# Minibinder substitutions against a halobacterial dCTP deaminase

The target was deoxycytidine triphosphate deaminase from Halobacteria.

Target sequence: MLLETVSWTEMSATNPLAEVVDNLVYEPVQVHEHGIDLTVSAVYEVAGPGRLDFGGDELEDADLEPVATELRNPDDEYGWWDLEGGQYVLQHNEFLTDPAEPIRLQPRNELLARGGSHPSLMVASHLPLIPLSVADGGLRLKENARVSTLVSPPDGSSQHGSAHPPDS

Starting minibinder: MKITEEDLLKLFDKDEEDAADAAKEILKALKSDKYKGKDLFNIYYGNDRFVFRKREDGTWRVVRVNLDGEVLKEIIVED

Predicted complex (target, then binder):
């Protein structure tokens, strides 16, 4: 019996960003040619203000309270955040492991199309908490939904001018 | 699952107040029906997230992460 269990995995796993992202939920779906999709692990409400100053000596974290999930059916393994319109904070399952350069993080189009949004930003040593805006109509997020993408820089040969000139 | 209070205490600095209480509360949550059969889940204590993942070899990885997304400690618990 011949098993071809490797060839498609090799194509999916060739994205270099996969080397600097830890704790993927399911690599074959998350890793793709243009980046790595990241998943939601928690949603918080801001229960009290933080503090931000010029020099950093007076910083204080905001008070965050987790939003509970609800099962659609009692026998389900994973629940949903049933979010009303408003401002929240999003945390990912995945971790960064010492990327050589900052990476662009942006919301997935599927989140944007459903009334959720978060800033695009450059991330470096670790994934920060991300503000999440939810439109007035609300948003239902499932545990581990793919909400963001770490975007690969254009093609590994982004130095297109250094390629061999066309001849023949 | 064979994760013990002693294992969970490794996720804390030895001078950390409430480490024993935290480990007991996390262990109590871990033994509840909420997480039975799951290979990936989070248990929250204070401002920290404790990430539990069952690896392919049957061992458990447990990672303590703060609100800034920084990994504070991690352990591997063998079967």
């Amino acid at each position: 019996m011949l098993l071809e269990t490797v060839s498609w995995t090799e194509m999916s796993a060739t994205n270099p960003l996969a080397e600097v992202v830890d704790n993927l939920v399911y690599e074959p779906v998350q890793v793709h040619e243009h980046g790595i999709d990241l998943t939601v692990s928690a949603v918080y409400e801001v229960a009290g203000p933080g503090r931000l100053d010029f020099g950093g000596d007076e910083l204080e974290d905001a008070d965050l309270e987790p939003v509970a999930t609800e099962l659609r059916n009692p026998d389900d393994e994973y629940g949903w955040w049933d979010l009303e319109g408003g401002q929240y904070v999003l945390q990912h399952n995945e971790f960064l492991t010492d990327p050589a350069e900052p990476i662009r993080l942006q919301p997935r189009n599927e989140l944007l199309a459903r009334g959720g949004s978060h800033p695009s930003l450059m991330v470096a040593s670790h994934l920060p908490l991300i503000p999440l805006s939810v439109a007035d109509g609300g948003l239902r997020l499932k545990e581990n939904a793919r909400v963001s993408t770490l975007v690969s820089p254009p093609d590994g040969s982004s130095q297109h001018g250094s390629a061999h000139p066309p001849d023949s | 699952m064979k994760i013990t209070e002693e294992d969970l205490l490794k996720l804390f600095d030895k001078d950390e107040e409430d480490a024993a209480d935290a480990a007991k509360e996390i262990l109590k949550a871990l033994k509840s029906d909420k997480y039975k059969g799951k290979d990936l889940f989070n248990i929250y204590y204070g401002n920290d997230r404790f990430v539990f993942r069952k690896r392919e070899d049957g061992t458990w990885r447990v990672v303590r992460v703060n609100l800034d997304g920084e990994v504070l400690k991690e352990i591997i618990v063998e079967d």

All structures here were computed rather than measured, so every effect on binding is a prediction.

## The binder's sheet and the target's D22–V25 loop

The first trial made the substitutions R53Q/R61Q. Binder R53 had hydrogen-bonded to target N23 and the backbone of L24 and V25, while binder R61 formed a salt bridge with target D22. Predicted affinity fell. The variant could not be placed reliably on the target, perhaps because glutamine lacks both the charge and the reach of arginine.

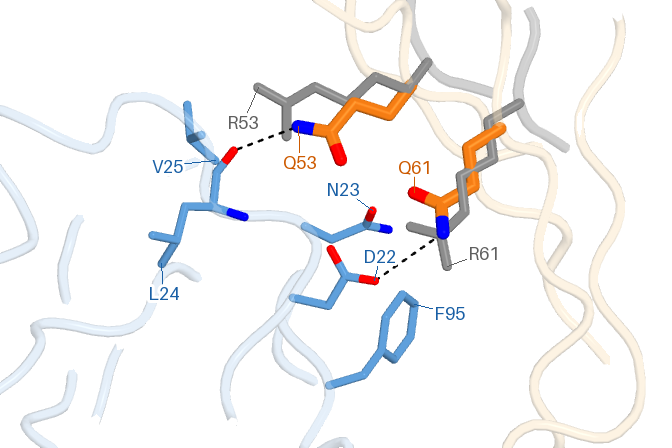
R53Q/R61Q near target D22, N23, L24 and V25, with old side chains in gray, new ones in orange and target residues in blue. Each close-up shows one of several predicted models, with close polar atoms joined by dashes; a bond that most other predictions lack is treated as absent in the text.

Next, R53K/V65I changed the same loop-binding arginine, along with a valine that rested on target F95. The pair was predicted to weaken binding, and no dependable complex emerged. Lysine keeps the charge but cannot reproduce arginine's spread of hydrogen bonds, a possible explanation that this trial could not separate from an effect of the isoleucine.

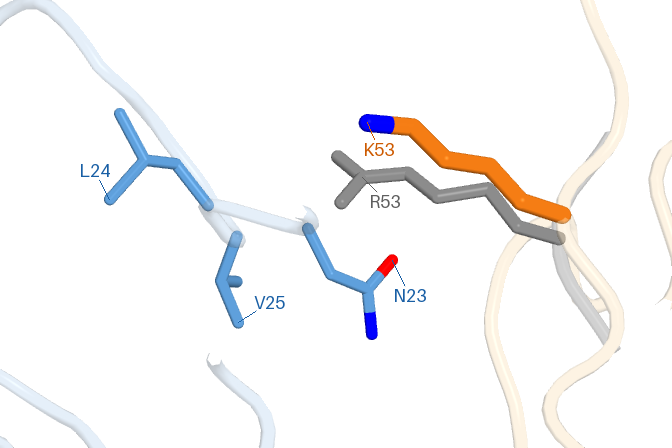
R53K beside target N23, L24 and V25.

R49T/R53I/V63N also involved binder R49, which hydrogen-bonded to target S41, Q91 and the H92 backbone, and binder V63, which lay against target F95. This variant underperformed in silico, with its position left uncertain. Shortening both arginines probably removed polar anchors, and asparagine seemed a poor partner for an aromatic ring. The starting design remained the parent sequence.

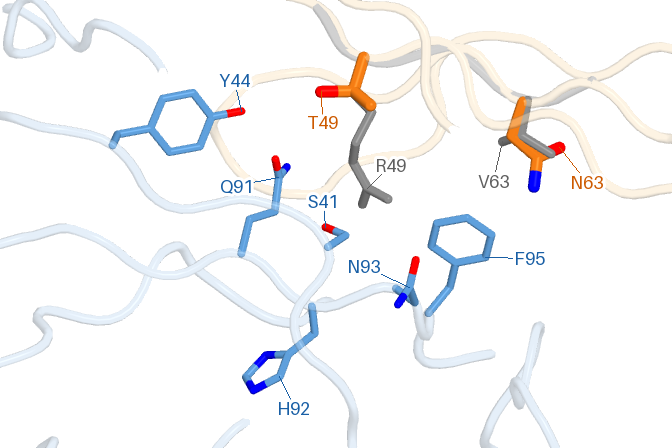
R49T and V63N, overlaid on the earlier design's pose, near target S41, Q91, H92 and F95.

In L40F/V71P/E74I, binder L40 had touched target V25, binder V71 had touched target F95, and binder E74 had no lasting partner. Predicted affinity rose, and this became the parent sequence. F40 covered both N23 and V25 of the target, whereas P71 and I74 made no consistent contact. Binder N42 and R49 gained hydrogen bonds to target N93, although R49 stopped packing against target Q91 and binder L67 left target L64. The broader ring was a plausible contributor, but the three changes came together.

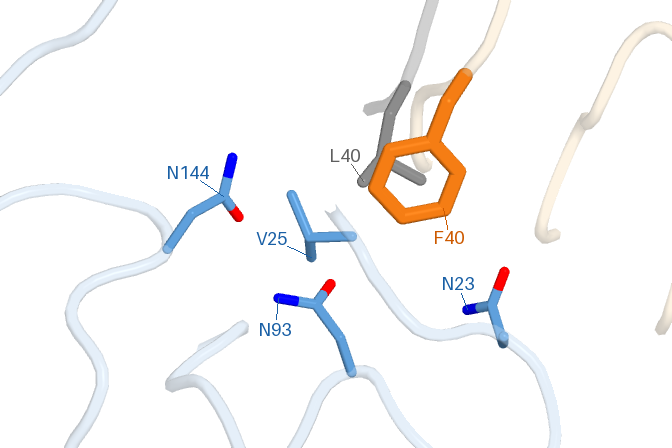
L40F among target N23, V25, N93 and N144.

F40V then changed only the residue lying over target N23 and V25. Predicted binding was much weaker, and the model found no convincing placement. Valine was probably too short to span this patch, which suggested that the parent sequence relied on a large side chain here.

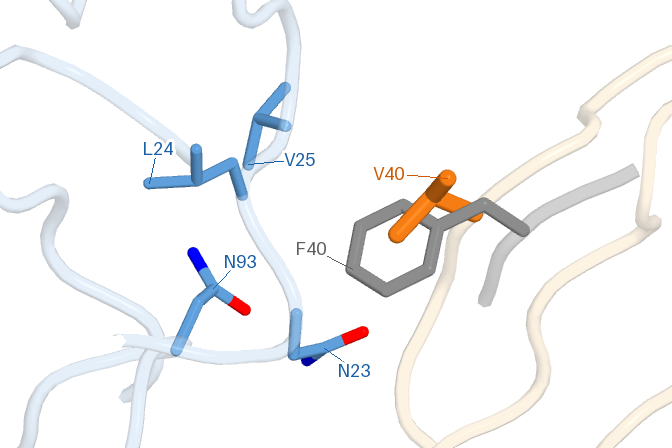
F40V near target N23, V25 and N93.

The following trial was N42F/R53Y/G69L. Binder N42 hydrogen-bonded to target N93, R53 to target N23 and the L24 backbone, and G69 grazed target F95, H126 and L127. The combination was predicted to be very harmful and gave no trustworthy pose. The aromatic rings may have displaced useful hydrogen bonds, and leucine may have crowded a spot where glycine fitted.

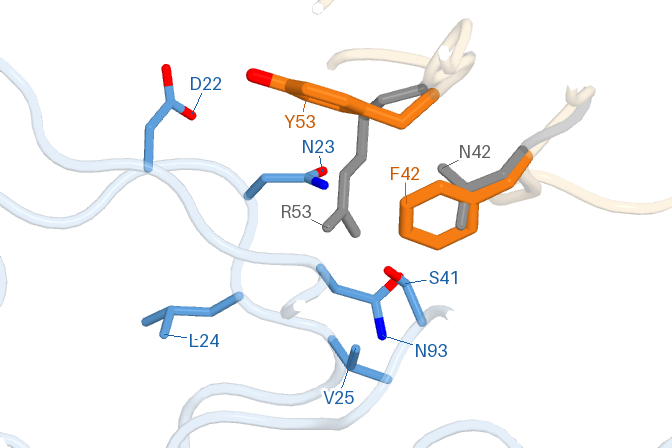
R53Y and N42F, superimposed on the earlier design's pose, with target N23, L24, V25 and N93.

E5A/R53K/P71V paired another change to the arginine at target N23 and L24 with changes to binder E5 and P71, neither of which had a stable contact. Predicted affinity fell. The complex stayed interpretable: K53 kept the bond to the target L24 backbone but not to N23, V71 touched target F95, and A5 made no contact. Lysine therefore looked like only a partial substitute for arginine, though the other changes could have contributed.

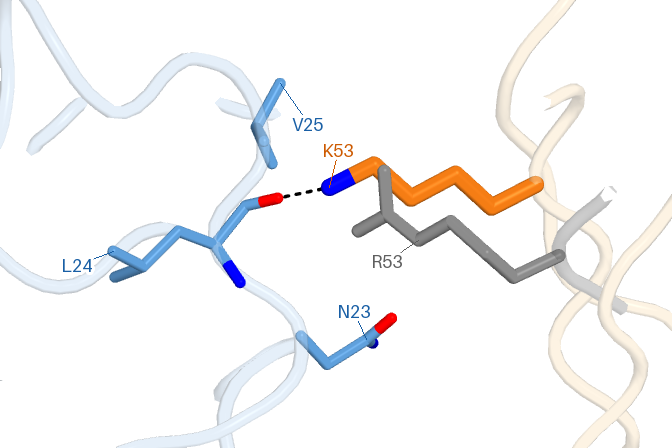
R53K with target N23, L24 and V25.

F40W/Y44S/R53F altered binder F40, which covered target N23 and V25, binder Y44, which hydrogen-bonded to the target S41 backbone, and R53 at target N23 and L24. Predicted binding was far weaker, with no well-defined arrangement of the chains. Phenylalanine could not supply arginine's hydrogen bonds, tryptophan may have been too large, and serine left little to fill position 44. Any of these could have mattered.

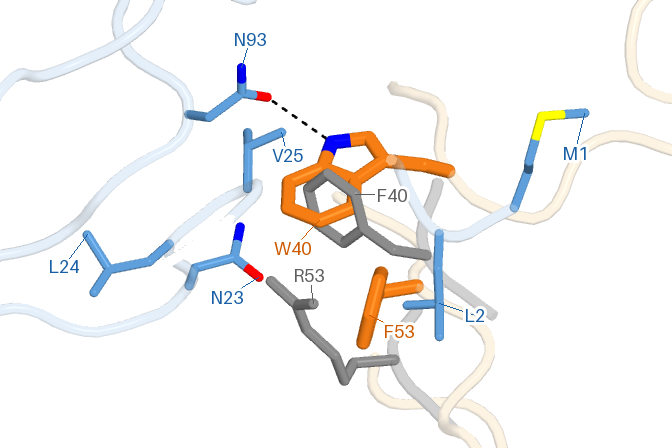
F40W and R53F near target N23, L24, V25 and N93.

## The F95 side of the interface and the helix behind the sheet

Y44N/V65F/L67M replaced the binder tyrosine bonded to the target S41 backbone, the valine on target F95, and a leucine that leaned on the target's own Y44. The variant underperformed badly in silico and could not be docked with confidence. Phenylalanine may have been too bulky beside target F95, or asparagine too small to replace a ring.

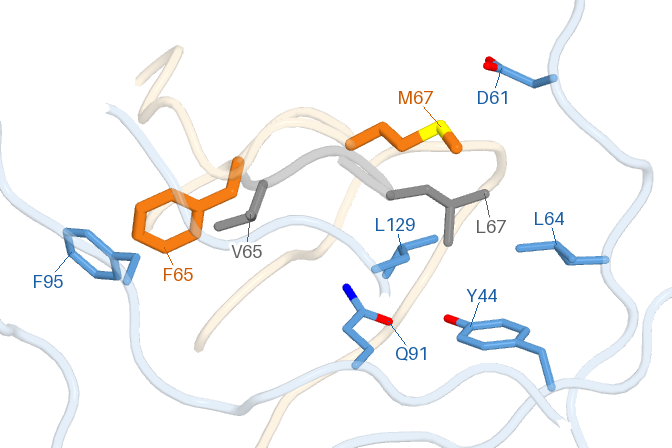
L67M and V65F near target Y44, L64, F95 and L129.

A20V/I26V changed two residues in the binder's second helix, neither in sustained contact with the target. The pair was predicted to be helpful and was carried into the parent sequence. Neither valine engaged the target, so contacts did not explain the gain. Altered packing within the binder was one possibility.

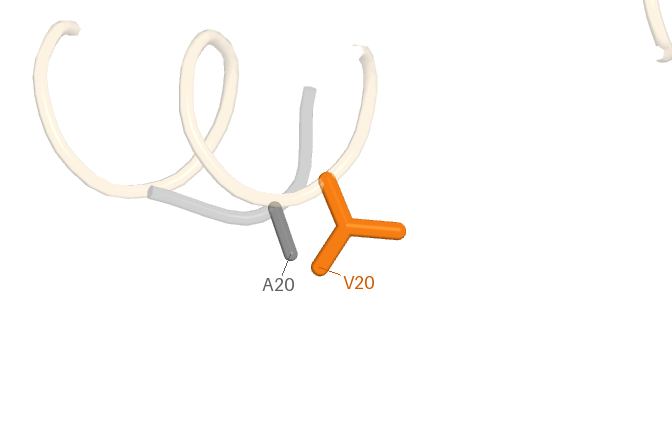
A20V, with no target residue close enough to be drawn.

N66L replaced a binder loop residue that only brushed target Q91. Predicted affinity fell. Leucine made similarly marginal contact, while neighboring binder L67 gained a backbone hydrogen bond to target Q91 and lost its packing against target L129. The loop may have shifted unfavorably, or a mostly exposed position may have suited a polar residue better.

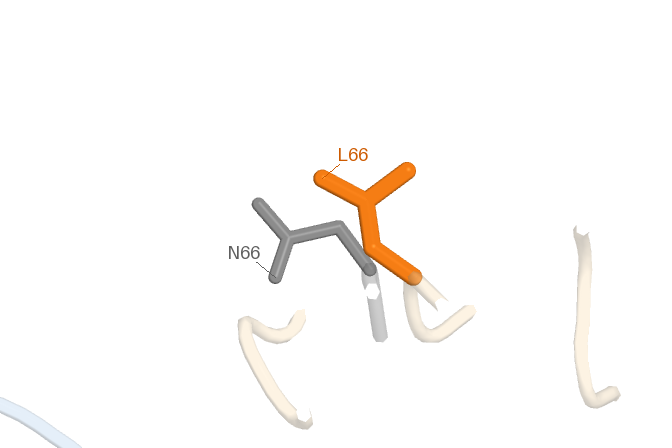
N66L, which has no target residue near enough to show.

## The middle of the sheet, facing target N23 and S41

V51S changed a binder valine that by then made only glancing contact with target N23 and F95. It was predicted to strengthen binding and joined the parent sequence. The serine hydrogen-bonded to target N23, while binder R53 gave up its own bond to that residue. Binder Y44 now packed against target A42, and binder R49 against target S41, with a hydrogen bond to Q91. A small hydroxyl group apparently suited the asparagine's amide better than valine's methyl groups had.

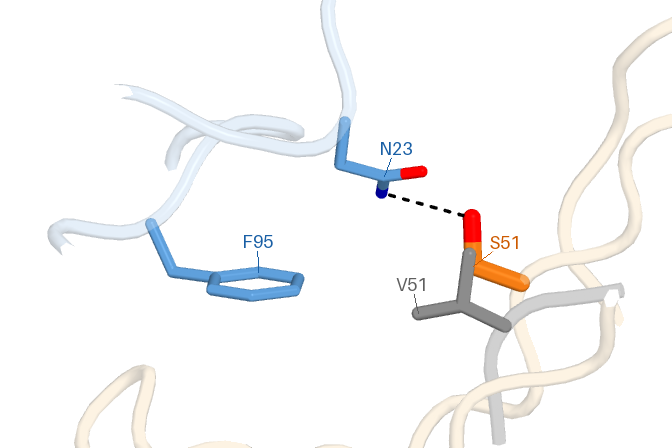
V51S beside target N23 and F95.

In S51G/K54H/P71D, binder S51 held the bond to target N23, K54 had no regular partner, and P71 now rested on target F95. Predicted affinity fell sharply. None of the new residues kept a contact. Binder R49 lost its packing on target S41 and its bond to Q91, and binder L67 left target Y44. New contacts formed elsewhere, including binder L72 on target F95, but evidently did not compensate. Losing the hydroxyl, loosening a strand with glycine and putting a charge near F95 were all plausible costs.

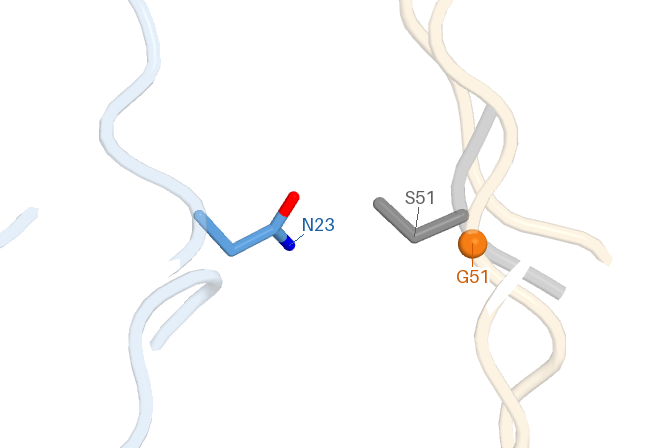
S51G next to target N23.

R53F/E56I/G69M replaced the binder arginine bonded to the target L24 backbone, a glutamate with no persistent contact, and the glycine that skimmed target Q91, F95 and L127. These substitutions were predicted to weaken binding greatly, and the pose became unreliable. As with N42F/R53Y/G69L, a ring at 53 came with added bulk at 69, so a lost hydrogen bond and crowding could not be told apart.

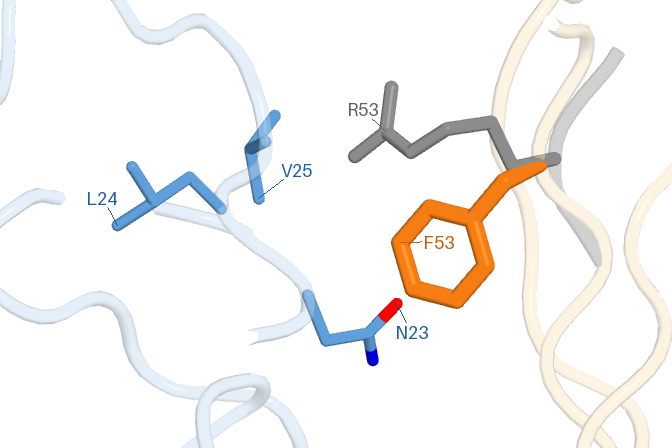
R53F, laid over the earlier design's pose, with target N23, L24 and V25.

Y44F/N47F/V65I involved binder Y44, which bonded to the target S41 backbone and touched A42, binder N47, which had no settled contact, and binder V65 on target F95. This variant outperformed the parent sequence in silico and replaced it. F44 stayed on target A42 without the hydrogen bond, I65 stayed on target F95, and F47 reached target Y44 and L64. Binder R49 also hydrogen-bonded to target S41. The added hydrophobic contact from F47 was an attractive explanation, though it was never tested alone. V65I, earlier part of an unfavorable pair, was at least tolerated here.

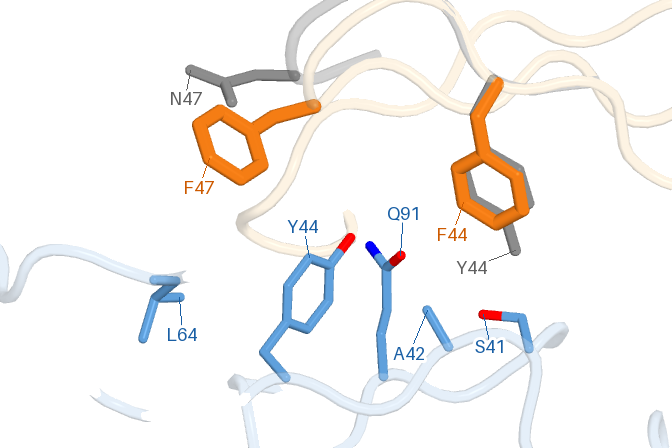
Y44F and N47F with target S41, A42, Y44 and L64.

## What the target wants from a binder

The best design carried A20V/I26V/L40F/Y44F/N47F/V51S/V65I/V71P/E74I. Its predicted binding was far stronger than that of the starting design, and its interface was modeled with confidence.

Final minibinder: MKITEEDLLKLFDKDEEDAVDAAKEVLKALKSDKYKGKDFFNIFYGFDRFSFRKREDGTWRVVRINLDGEPLKIIIVED

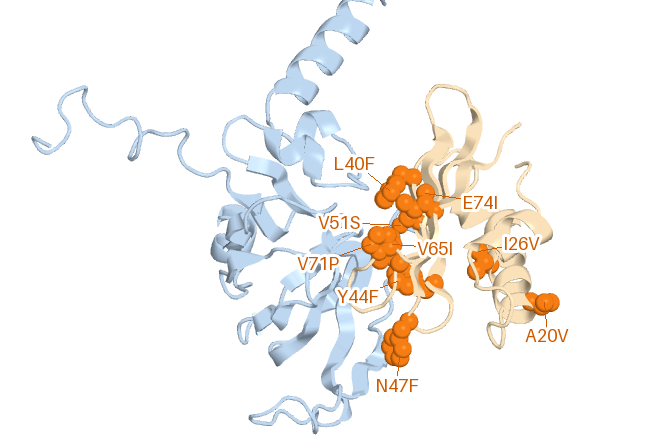
The whole final complex, with the target in pale blue, the binder in pale orange and side chains that differ from the start as orange spheres.

At the target's D22–V25 loop, the predictions favored a phenylalanine surrounded by polar groups. Binder F40 covered target N23, V25 and N93, S51 bonded to N23, R53 to the L24 backbone, and R61 paired with D22. Single substitutions supported phenylalanine over valine at 40 and serine over valine at 51. Every variant lacking R53 fared worse, although each also carried other changes.

In the center, the favored design kept hydrogen-bonding side chains: binder R49 reached target S41, Q91 and the H92 and N93 backbone, and binder N42 met target N93. Around these lay nonpolar contacts, with binder F44 on target A42, F47 on target Y44 and L64, L67 on target Y44 and L129, and the modestly sized V63, I65 and P71 on target F95. Binder K38 held target E77 and Y78, but was never varied.

The predictions argued against shrinking binder F40 to valine or putting leucine at 66. More tentatively, since these came in combinations, they disfavored replacing the interface arginines, putting small polar residues at 44, enlarging G69, and presenting target F95 with a bulky ring at 65 or a polar group at 63 or 71.